Tuning a nanobody against a Bacillaceae phycobilisome protein

The starting design is a 122-residue nanobody that sits against a mostly helical face of its target, a phycobilisome protein from Bacillaceae.

Target sequence: MKLSHPIENVLDEVVEEIYKAYPSLQEDYGETGKIKCREDNQHHLDHLLTAYQVGQTKVFLDYSLWLNNVLTTRGMKGEHLRFNFEKLYDAIQDKLPIEQQVFYQQCLKKAIYELELS

Starting nanobody: QVQLVESGGGSAQPGGSLRLSCAVSGSIPHILSMGWFRQAPGKQRELVARINRGDGETNYADSVKGRFTISRDNGWNTVYLQSNSLKPEDSAVYYCNVVSNEGGFTSLEDYWGQGTQVTVSS

Co-folded model of the target and the binder:
């Protein structure tokens, strides 16, 4: 049983979709870059889990706004984190228990909206 | 591998000027920004100036605005700090910083130089 774990399947898809949308990442970083991209999305999922466990979408929103500020003040365009969250939203679909999926997607939708306004 | 090599540090009198340079030895793909930090004895390292590649935006610590200017070459291989109207409070080790997207997409990698001493007489 190789990638039967739901979280691993979510991570596989989000990394694949990011590298498909930005093919220069594969040329510049190869598989090492994909490993790092996977690690970053694990951090996003960890914060989603924390928000879920306490029952508050605000926990993920605060993380998202903080992270976007860190990234953009260091030269990243704001659309990158939003794009990542959009792909994570899609990757979660039909891969997690329905209560968890609904909550995670609500967190992501709120964060995507606020990142668009930033 | 990649090395950041600072130069141009040294001693100055109050009101003097120094031009710091930092050259990237090697290749850093997808540079997002370059900058300068400084650390005086007993203090935390603080941002002095940063220049972002995407929009060319510069950011300065309030304590150096109007006195220090950050710039870079066209190829993003060298970043400079023109440090004018120097004060004793500017005395510190100055560190070059380069920020890159290392393929994580929403993660960053910092590269740091070893530092160059700036000493302004009191």
């Amino acid at each position: 049983m190789k990638l039967s774990h739901p979280i691993e399947n979510v991570l596989d898809e989000v990394v694949e979709e990011i590298y498909k949308a930005y093919p220069s990442l594969q040329e510049d970083y190869g598989e090492t870059g994909k490993i790092k991209c996977r690690e970053d999305n694990q951090h996003h999922l960890d914060h989603l889990l924390t928000a879920y466990q306490v029952g508050q979408t605000k926990v993920f929103l605060d993380y998202s706004l903080w992270l976007n500020n860190v990234l953009t003040t260091r030269g990243m365009k704001g659309e990158h984190l939003r794009f990542n969250f959009e792909k994570l939203y899609d990757a979660i679909q039909d891969k997690l228990p329905i209560e968890q999926q609904v909550f995670y997607q609500q967190c992501l939708k709120k964060a995507i909206y606020e990142l668009e306004l930033s | 591998q990649v090395q950041l090599v600072e130069s141009g540090g040294g001693s100055a009198q109050p009101g003097g000027s120094l031009r710091l340079s930092c050259a990237v030895s090697g290749s850093i793909p997808h540079i997002l920004s370059m900058g300068w930090f400084r650390q005086a004895p007993g203090k935390q390292r603080e941002l002095v100036a940063r220049i972002n590649r995407g929009d060319g935006e510069t950011n300065y610590a309030d304590s150096v605005k109007g006195r220090f200017t950050i710039s870079r070459d066209n190829g993003w291989n060298t970043v400079y700090l023109q440090s004018n109207s120097l004060k004793p409070e500017d005395s510190a080790v100055y560190y070059c910083n380069v920020v890159s997207n290392e393929g994580g997409f929403t993660s960053l990698e910092d590269y740091w130089g070893q530092g160059t001493q700036v000493t302004v007489s009191s």

Residues are numbered sequentially along each chain, not by an antibody scheme, and every mutation is in the binder. Of the nanobody's binding loops, CDR1 lies against target Asp28 and Tyr29 and joins CDR2 around target Arg74 to Met76. CDR3 reaches across the helices, setting its Phe105 among largely nonpolar side chains and its Thr106 and Ser107 against polar ones. All structures and outcomes here are computed, by predicting each complex and assessing its interface, rather than measured. Each round starts from the best design so far, called the baseline.

1. What happens when p.Pro29Gly and p.Asp110Leu are made together? In CDR1, Pro29 rests against target Asp28 and Tyr29, while Asp110 in CDR3 forms a salt bridge with target Arg74. The result is a large predicted loss, and the variant cannot be placed reliably on the target. Glycine may loosen CDR1, and leucine cannot pair with arginine's charge, but this round does not separate the two effects.

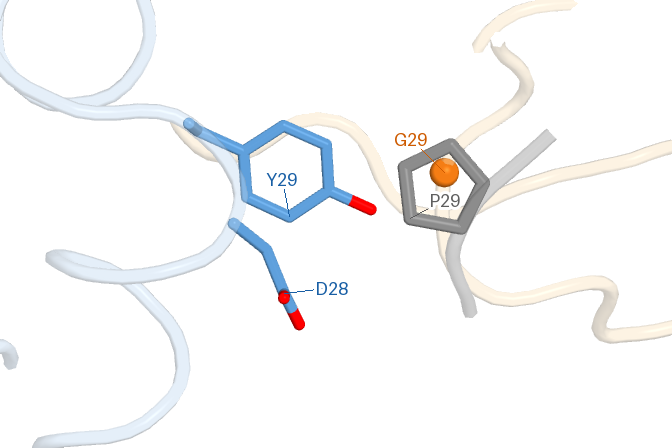
The p.Pro29Gly variant is laid onto the earlier design's pose near target Asp28 and Tyr29, with the old side chain gray, the new residue orange and target residues blue. Here and below, any dashes link polar atoms that lie close in one sampled model; some don't hold up in repeat predictions, and the text doesn't count them.

2. How does p.Asp110Phe fare alone, putting an aromatic ring in place of the partner of target Arg74? It brings a large predicted loss. No dependable binding arrangement emerges. With only this position changed, the likely inference is that the acid's pairing with the arginine helps anchor the nanobody, and that a bulky nonpolar group is no substitute.

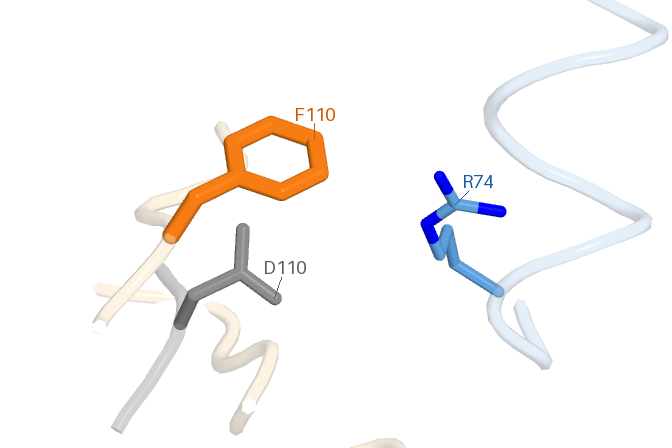
Binder mutation p.Asp110Phe is shown beside target Arg74.

3. What do p.Gly104Ala and p.Thr106Val do to CDR3? Gly104 only grazes target Gly33, Lys36, Cys37 and Asp40, whereas Thr106 hydrogen-bonds to target His44 and Asn84. Together they give a predicted loss. The pose is too uncertain to assign new contacts. Valine keeps threonine's shape without its hydroxyl, which may be the cost, although alanine's added methyl could also crowd the loop.

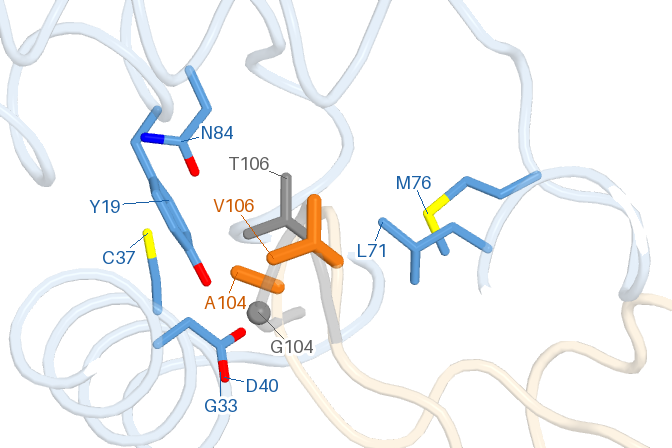
Mutations p.Thr106Val and p.Gly104Ala appear among target residues including Cys37, Asp40, Leu71 and Asn84.

4. Pro29 leans on target Asp28 and Tyr29, and Glu109 in CDR3 makes a salt bridge with target Lys36, so what follows from p.Pro29Val with p.Glu109Gln? The prediction is essentially unchanged, and the starting design remains the baseline. Val29 still touches target Tyr29, while Gln109 finds no lasting partner. Unless the effects cancel, neither the proline ring nor this salt bridge seems essential.

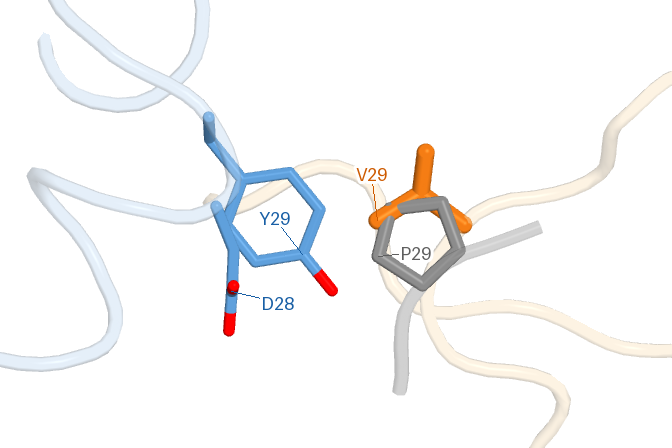
The view shows p.Pro29Val next to target Asp28 and Tyr29.

5. What comes of p.Leu32Ile with p.Asn101Ile? Leu32 in CDR1 lies against target Gly75 and Met76, and Asn101 in CDR3 makes a backbone hydrogen bond to target Tyr29. This pair yields a predicted gain and becomes the baseline. Ile32 additionally reaches target Arg74, while Ile101 keeps the backbone bond and nestles against target Tyr29 and Met76. Among other shifts, binder Gly54 gains a backbone bond to target Gly75. Better nonpolar packing probably helps, though neither mutation can take the credit from this round alone.

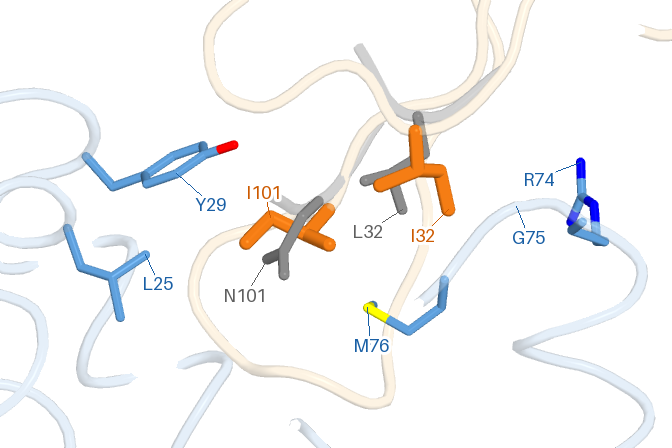
Mutations p.Leu32Ile and p.Asn101Ile are drawn with target Leu25, Tyr29, Arg74, Gly75 and Met76.

6. How does CDR3 respond to p.Ile101Thr, p.Glu102Asn and p.Ser107Asn? In the baseline, Ile101 contacts target Tyr29 and Met76, Glu102 pairs with target Lys36, and Ser107 bonds to target Asp40 through backbone and side chain. A predicted loss follows. Thr101 trades packing against target Tyr29 for a hydrogen bond, and both asparagines bond to target Asp40. These new links apparently do not repay the lost packing, the salt bridge and the backbone bond at position 107.

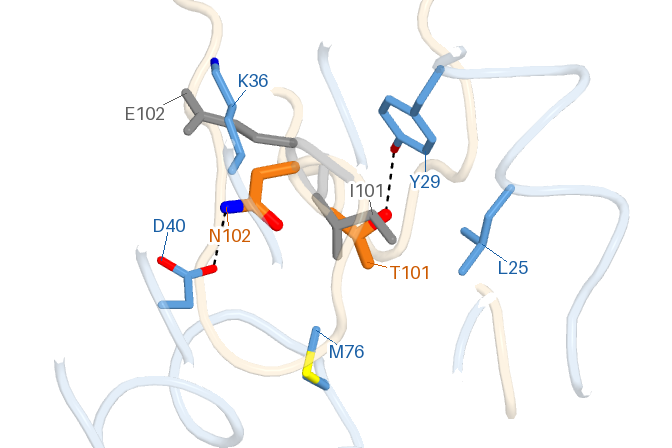
Target Leu25, Tyr29, Lys36, Asp40 and Met76 surround p.Ile101Thr and p.Glu102Asn.

7. Where do p.Ile32Val and p.Gly54Ser lead? Ile32 spans target Arg74 to Met76, and Gly54 in CDR2 bonds backbone to backbone with target Gly75. The variant is predicted to be about level with the baseline and is not kept. Val32 no longer reaches target Arg74, and Ser54 swaps the backbone bond for contact with target Lys77. Binder Phe105 and Leu108 now touch target Met76, so the shifts may balance.

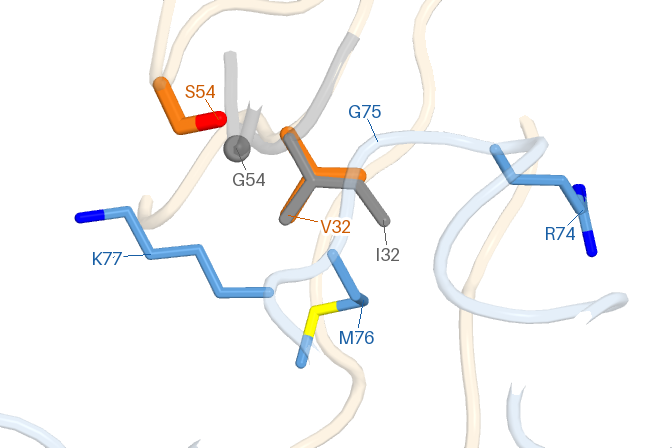
Mutations p.Ile32Val and p.Gly54Ser are shown along target Arg74, Gly75, Met76 and Lys77.

8. What is the effect of p.Gly103Asn, at a CDR3 glycine whose backbone hydrogen-bonds to target Tyr19? The predicted loss is large. With no trustworthy pose, there are no new contacts to read. Glycine takes little room and allows unusual backbone angles, so a side chain here plausibly collides with the target or distorts the loop.

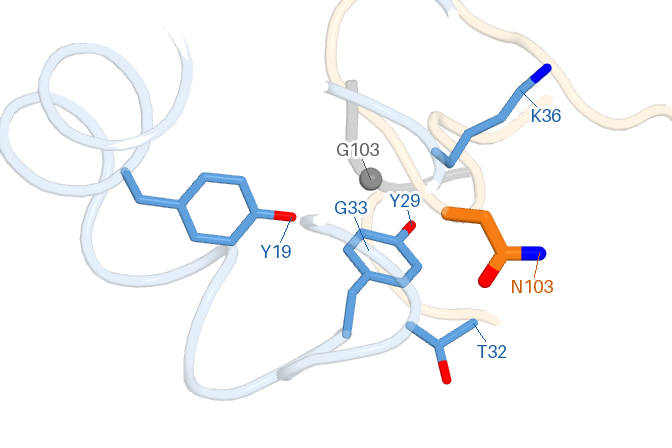
Mutation p.Gly103Asn is drawn with target Tyr19, Tyr29, Thr32, Gly33 and Lys36.

9. What if p.Phe105His is combined with p.Ser107Ile? Phe105 sits among target Ile18, Tyr22, Leu25 and His80, and Ser107 hydrogen-bonds to target Asp40. The design suffers a large predicted loss, and its placement becomes uncertain. Both mutations look like mismatches: histidine brings polarity to a mostly oily pocket, and isoleucine offers the target's acid no hydroxyl. Either or both could be responsible.

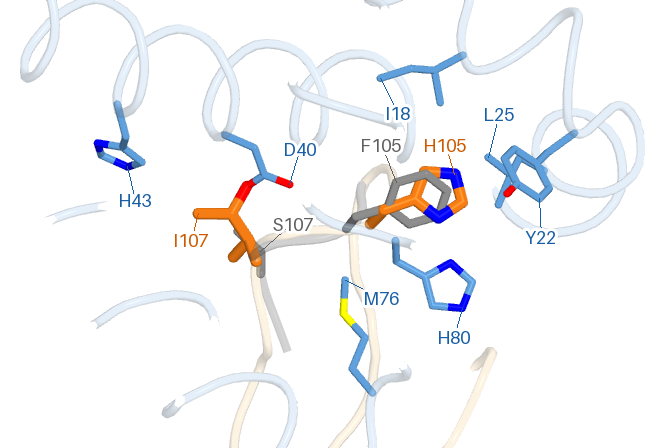
Mutations p.Phe105His and p.Ser107Ile appear with target residues including Ile18, Tyr22, Leu25, Asp40 and His80.

10. How do p.Ser33Gln, p.Leu108Thr and p.Asp110Tyr play out around target Arg74? Ser33 in CDR1 bonds to its backbone, Leu108 in CDR3 presses against it and target Leu71, and Asp110 pairs with its charge. They produce a large predicted loss, with no well-defined complex. Losing the acid could be enough, given round 2, so the other mutations cannot be judged here.

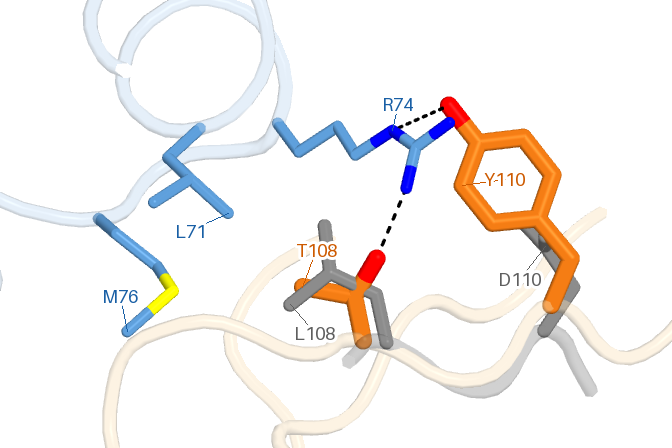
The close-up shows p.Leu108Thr and p.Asp110Tyr with target Leu71, Arg74 and Met76.

11. What do the acidic mutations p.Gly54Glu and p.Glu102Asp bring? Gly54 has its backbone bond to target Gly75, and Glu102 its salt bridge to target Lys36. Neither a clear gain nor a clear loss is predicted, so the baseline stays. Glu54 lands near the like charge of target Glu79, and Asp102 holds target Lys36 only by a backbone bond. Binder Asp55 and Glu57, however, form salt bridges with target Lys77, which may compensate.

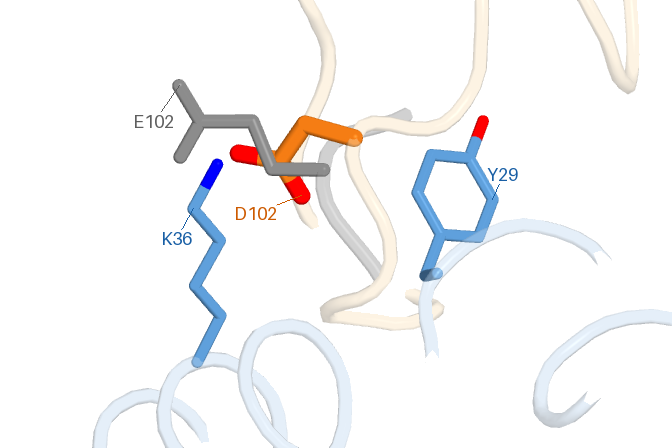
Mutation p.Glu102Asp is shown near target Tyr29 and Lys36.

12. What results from p.Pro29Lys, p.Ser33Gly and p.Arg53His? Pro29 contacts target Asp28 and Tyr29, Ser33 bonds to the backbone of target Arg74, and Arg53 in CDR2 merely brushes target Gly75. The combination comes out as a predicted loss. Lys29 gains a salt bridge to target Asp28, but Gly33 and His53 make no consistent contact, and binder Asn52 and Gly54 lose contacts with target Gly75. A looser hold on this stretch may outweigh the new charge pair.

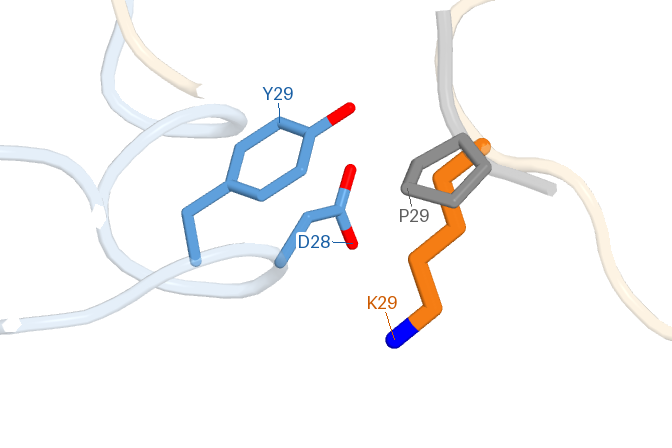
Target Asp28 and Tyr29 are drawn beside p.Pro29Lys.

13. Asn52 in CDR2 hydrogen-bonds to the backbone of target Thr72 and Thr73 and touches target Gly75, so how does p.Asn52Ile do? It registers a predicted loss. Ile52 keeps only the contact with target Gly75, and binder Gly54 loses its bond to that residue. In this baseline, the hydrogen bonds seem to be worth more than a nonpolar side chain.

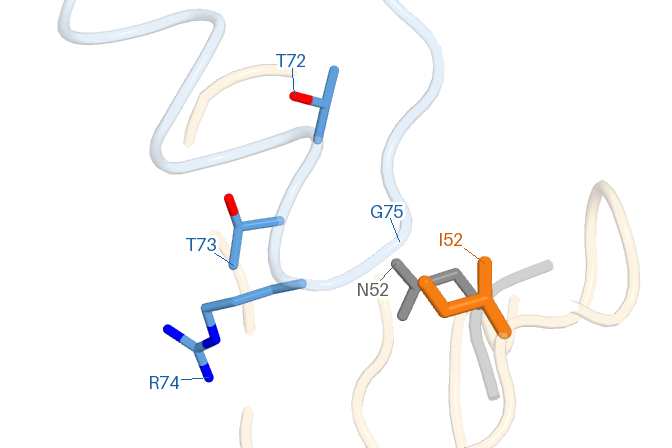
Mutation p.Asn52Ile is shown with target Thr72, Thr73, Arg74 and Gly75.

14. What does p.Thr106Asn do, given that Thr106 now bonds to target Asp40 and fits against target His44, Leu67 and Leu71? The outcome is a predicted loss. Asn106 touches only target Asp40, and neighboring binder Ser107 loses its backbone bond to that acid. The larger amide probably fits this spot less well than a short hydroxyl-bearing side chain.

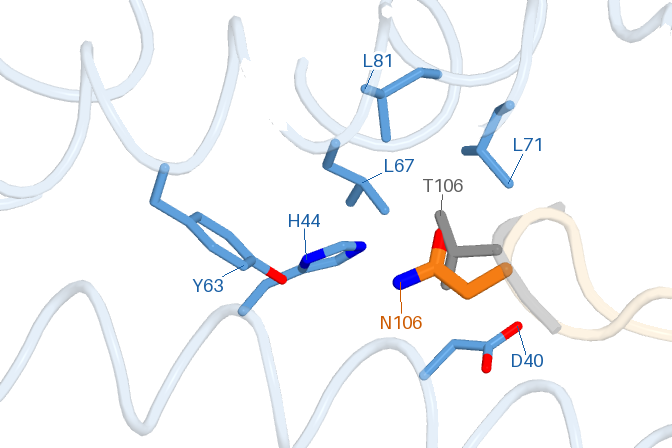
Mutation p.Thr106Asn appears among target Asp40, His44, Tyr63, Leu67, Leu71 and Leu81.

15. How do p.Ile32Leu, p.Asn52Ile and p.Thr106Ser behave together? Ile32 covers target Arg74 to Met76, Asn52 bonds to target Thr72 and Thr73, and Thr106 contacts target Asp40, His44, Leu67 and Leu71. They deliver a predicted gain, and all three enter the baseline. Leu32 touches target Gly75 and Met76, Ile52 touches target Gly75, and Ser106 hydrogen-bonds to target His44 and Asn84. Binder Phe105 also regains contact with target Phe83. Serine may let CDR3 settle better, but the contacts do not establish the cause. Since p.Asn52Ile alone gives a loss, it may be a passenger or depend on its companions.

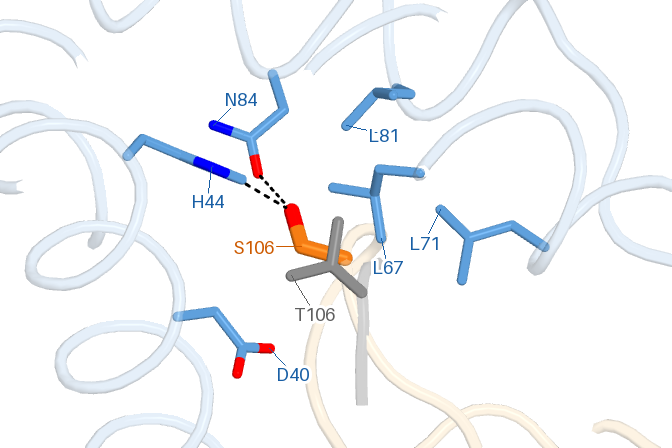
The view shows p.Thr106Ser with target Asp40, His44, Leu67, Leu71, Leu81 and Asn84.

16. What follows from p.Leu32Ile, p.Phe105Ser and p.Leu108Ile? Leu32 meets target Gly75 and Met76, Phe105 fills the pocket of target Ile18, Tyr22, Leu25, His80 and Phe83, and Leu108 lies against target Leu71 and Arg74. A large predicted loss results, leaving the nanobody's position unresolved. Emptying the pocket is the likeliest cause, although the altered branching at position 108 or 32 could contribute.

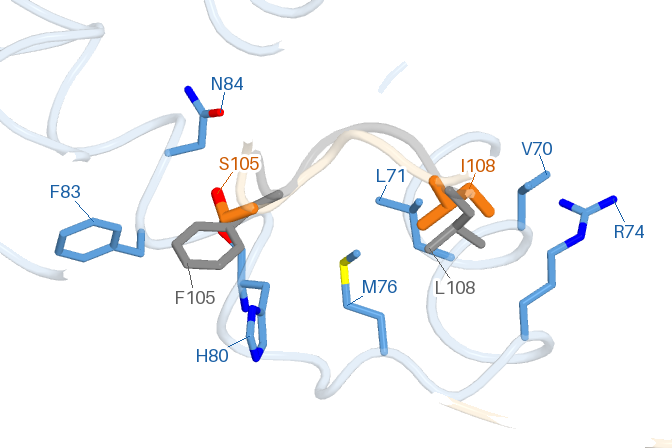
Mutations p.Phe105Ser and p.Leu108Ile are drawn with target residues including Leu71, Arg74, His80 and Phe83.

17. What happens when p.Ile101Asn restores the starting residue where isoleucine rests against target Tyr29 and Met76? The reversal gives a predicted loss. Asn101 still touches target Tyr29 and keeps the backbone bond, but no longer reaches target Met76. Because this mutation stands alone, it supports the idea that nonpolar packing across both target residues is useful.

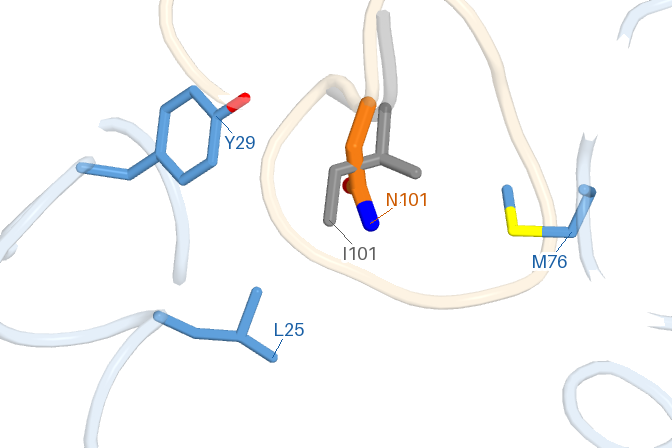
Mutation p.Ile101Asn is shown beside target Leu25, Tyr29 and Met76.

18. How does p.Gly54Tyr fare, at a CDR2 position with no persistent target contact in this baseline? It earns a predicted gain and is kept. Tyr54 lies against target Gly75 and Lys77. Its broad ring probably covers surface on this target loop that glycine leaves open, a benefit not seen in the earlier combinations containing serine or glutamate here.

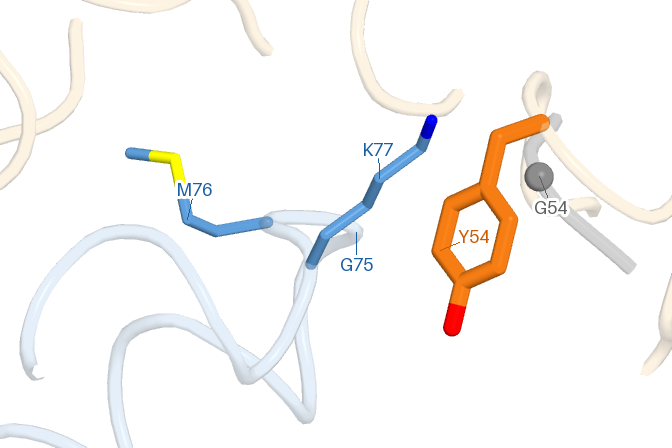
Target Gly75, Met76 and Lys77 are drawn with p.Gly54Tyr.

The design from round 18 is the best overall, with a large predicted gain over the start and a confidently modelled interface. It carries p.Asn52Ile, p.Gly54Tyr, p.Asn101Ile and p.Thr106Ser, while position 32 is back to leucine.

Final nanobody: QVQLVESGGGSAQPGGSLRLSCAVSGSIPHILSMGWFRQAPGKQRELVARIIRYDGETNYADSVKGRFTISRDNGWNTVYLQSNSLKPEDSAVYYCNVVSIEGGFSSLEDYWGQGTQVTVSS

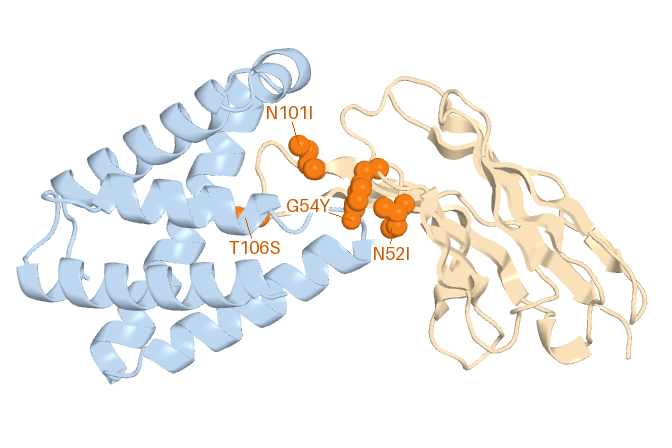
The whole final complex shows the target in pale blue and the binder in pale orange, with side chains that differ from the start as orange spheres.

Against this target, the predictions favor an interface carried mainly by the binder's CDR3. Single mutations support an acid at 110 for target Arg74, glycine at 103 by target Tyr19, and a nonpolar side chain at 101 across target Tyr29 and Met76, along with tyrosine at CDR2 position 54 over target Gly75 and Lys77. Evidence drawn mostly from combined mutations favors phenylalanine at 105 in the nonpolar pocket and small hydroxyl-bearing residues at 106 and 107, facing target Asp40, His44 and Asn84. Binder Ser33 and Leu108 look worth keeping around target Arg74, though neither is tested alone.

Binder positions 29, 32 and 109 appear to tolerate modest substitutions, and isoleucine at 52 has no demonstrated benefit of its own. The predictions argue against replacing the acid at 110 with a bulky uncharged group, adding a side chain at 103, making 105 smaller or more polar, and removing the hydroxyls at 106 and 107.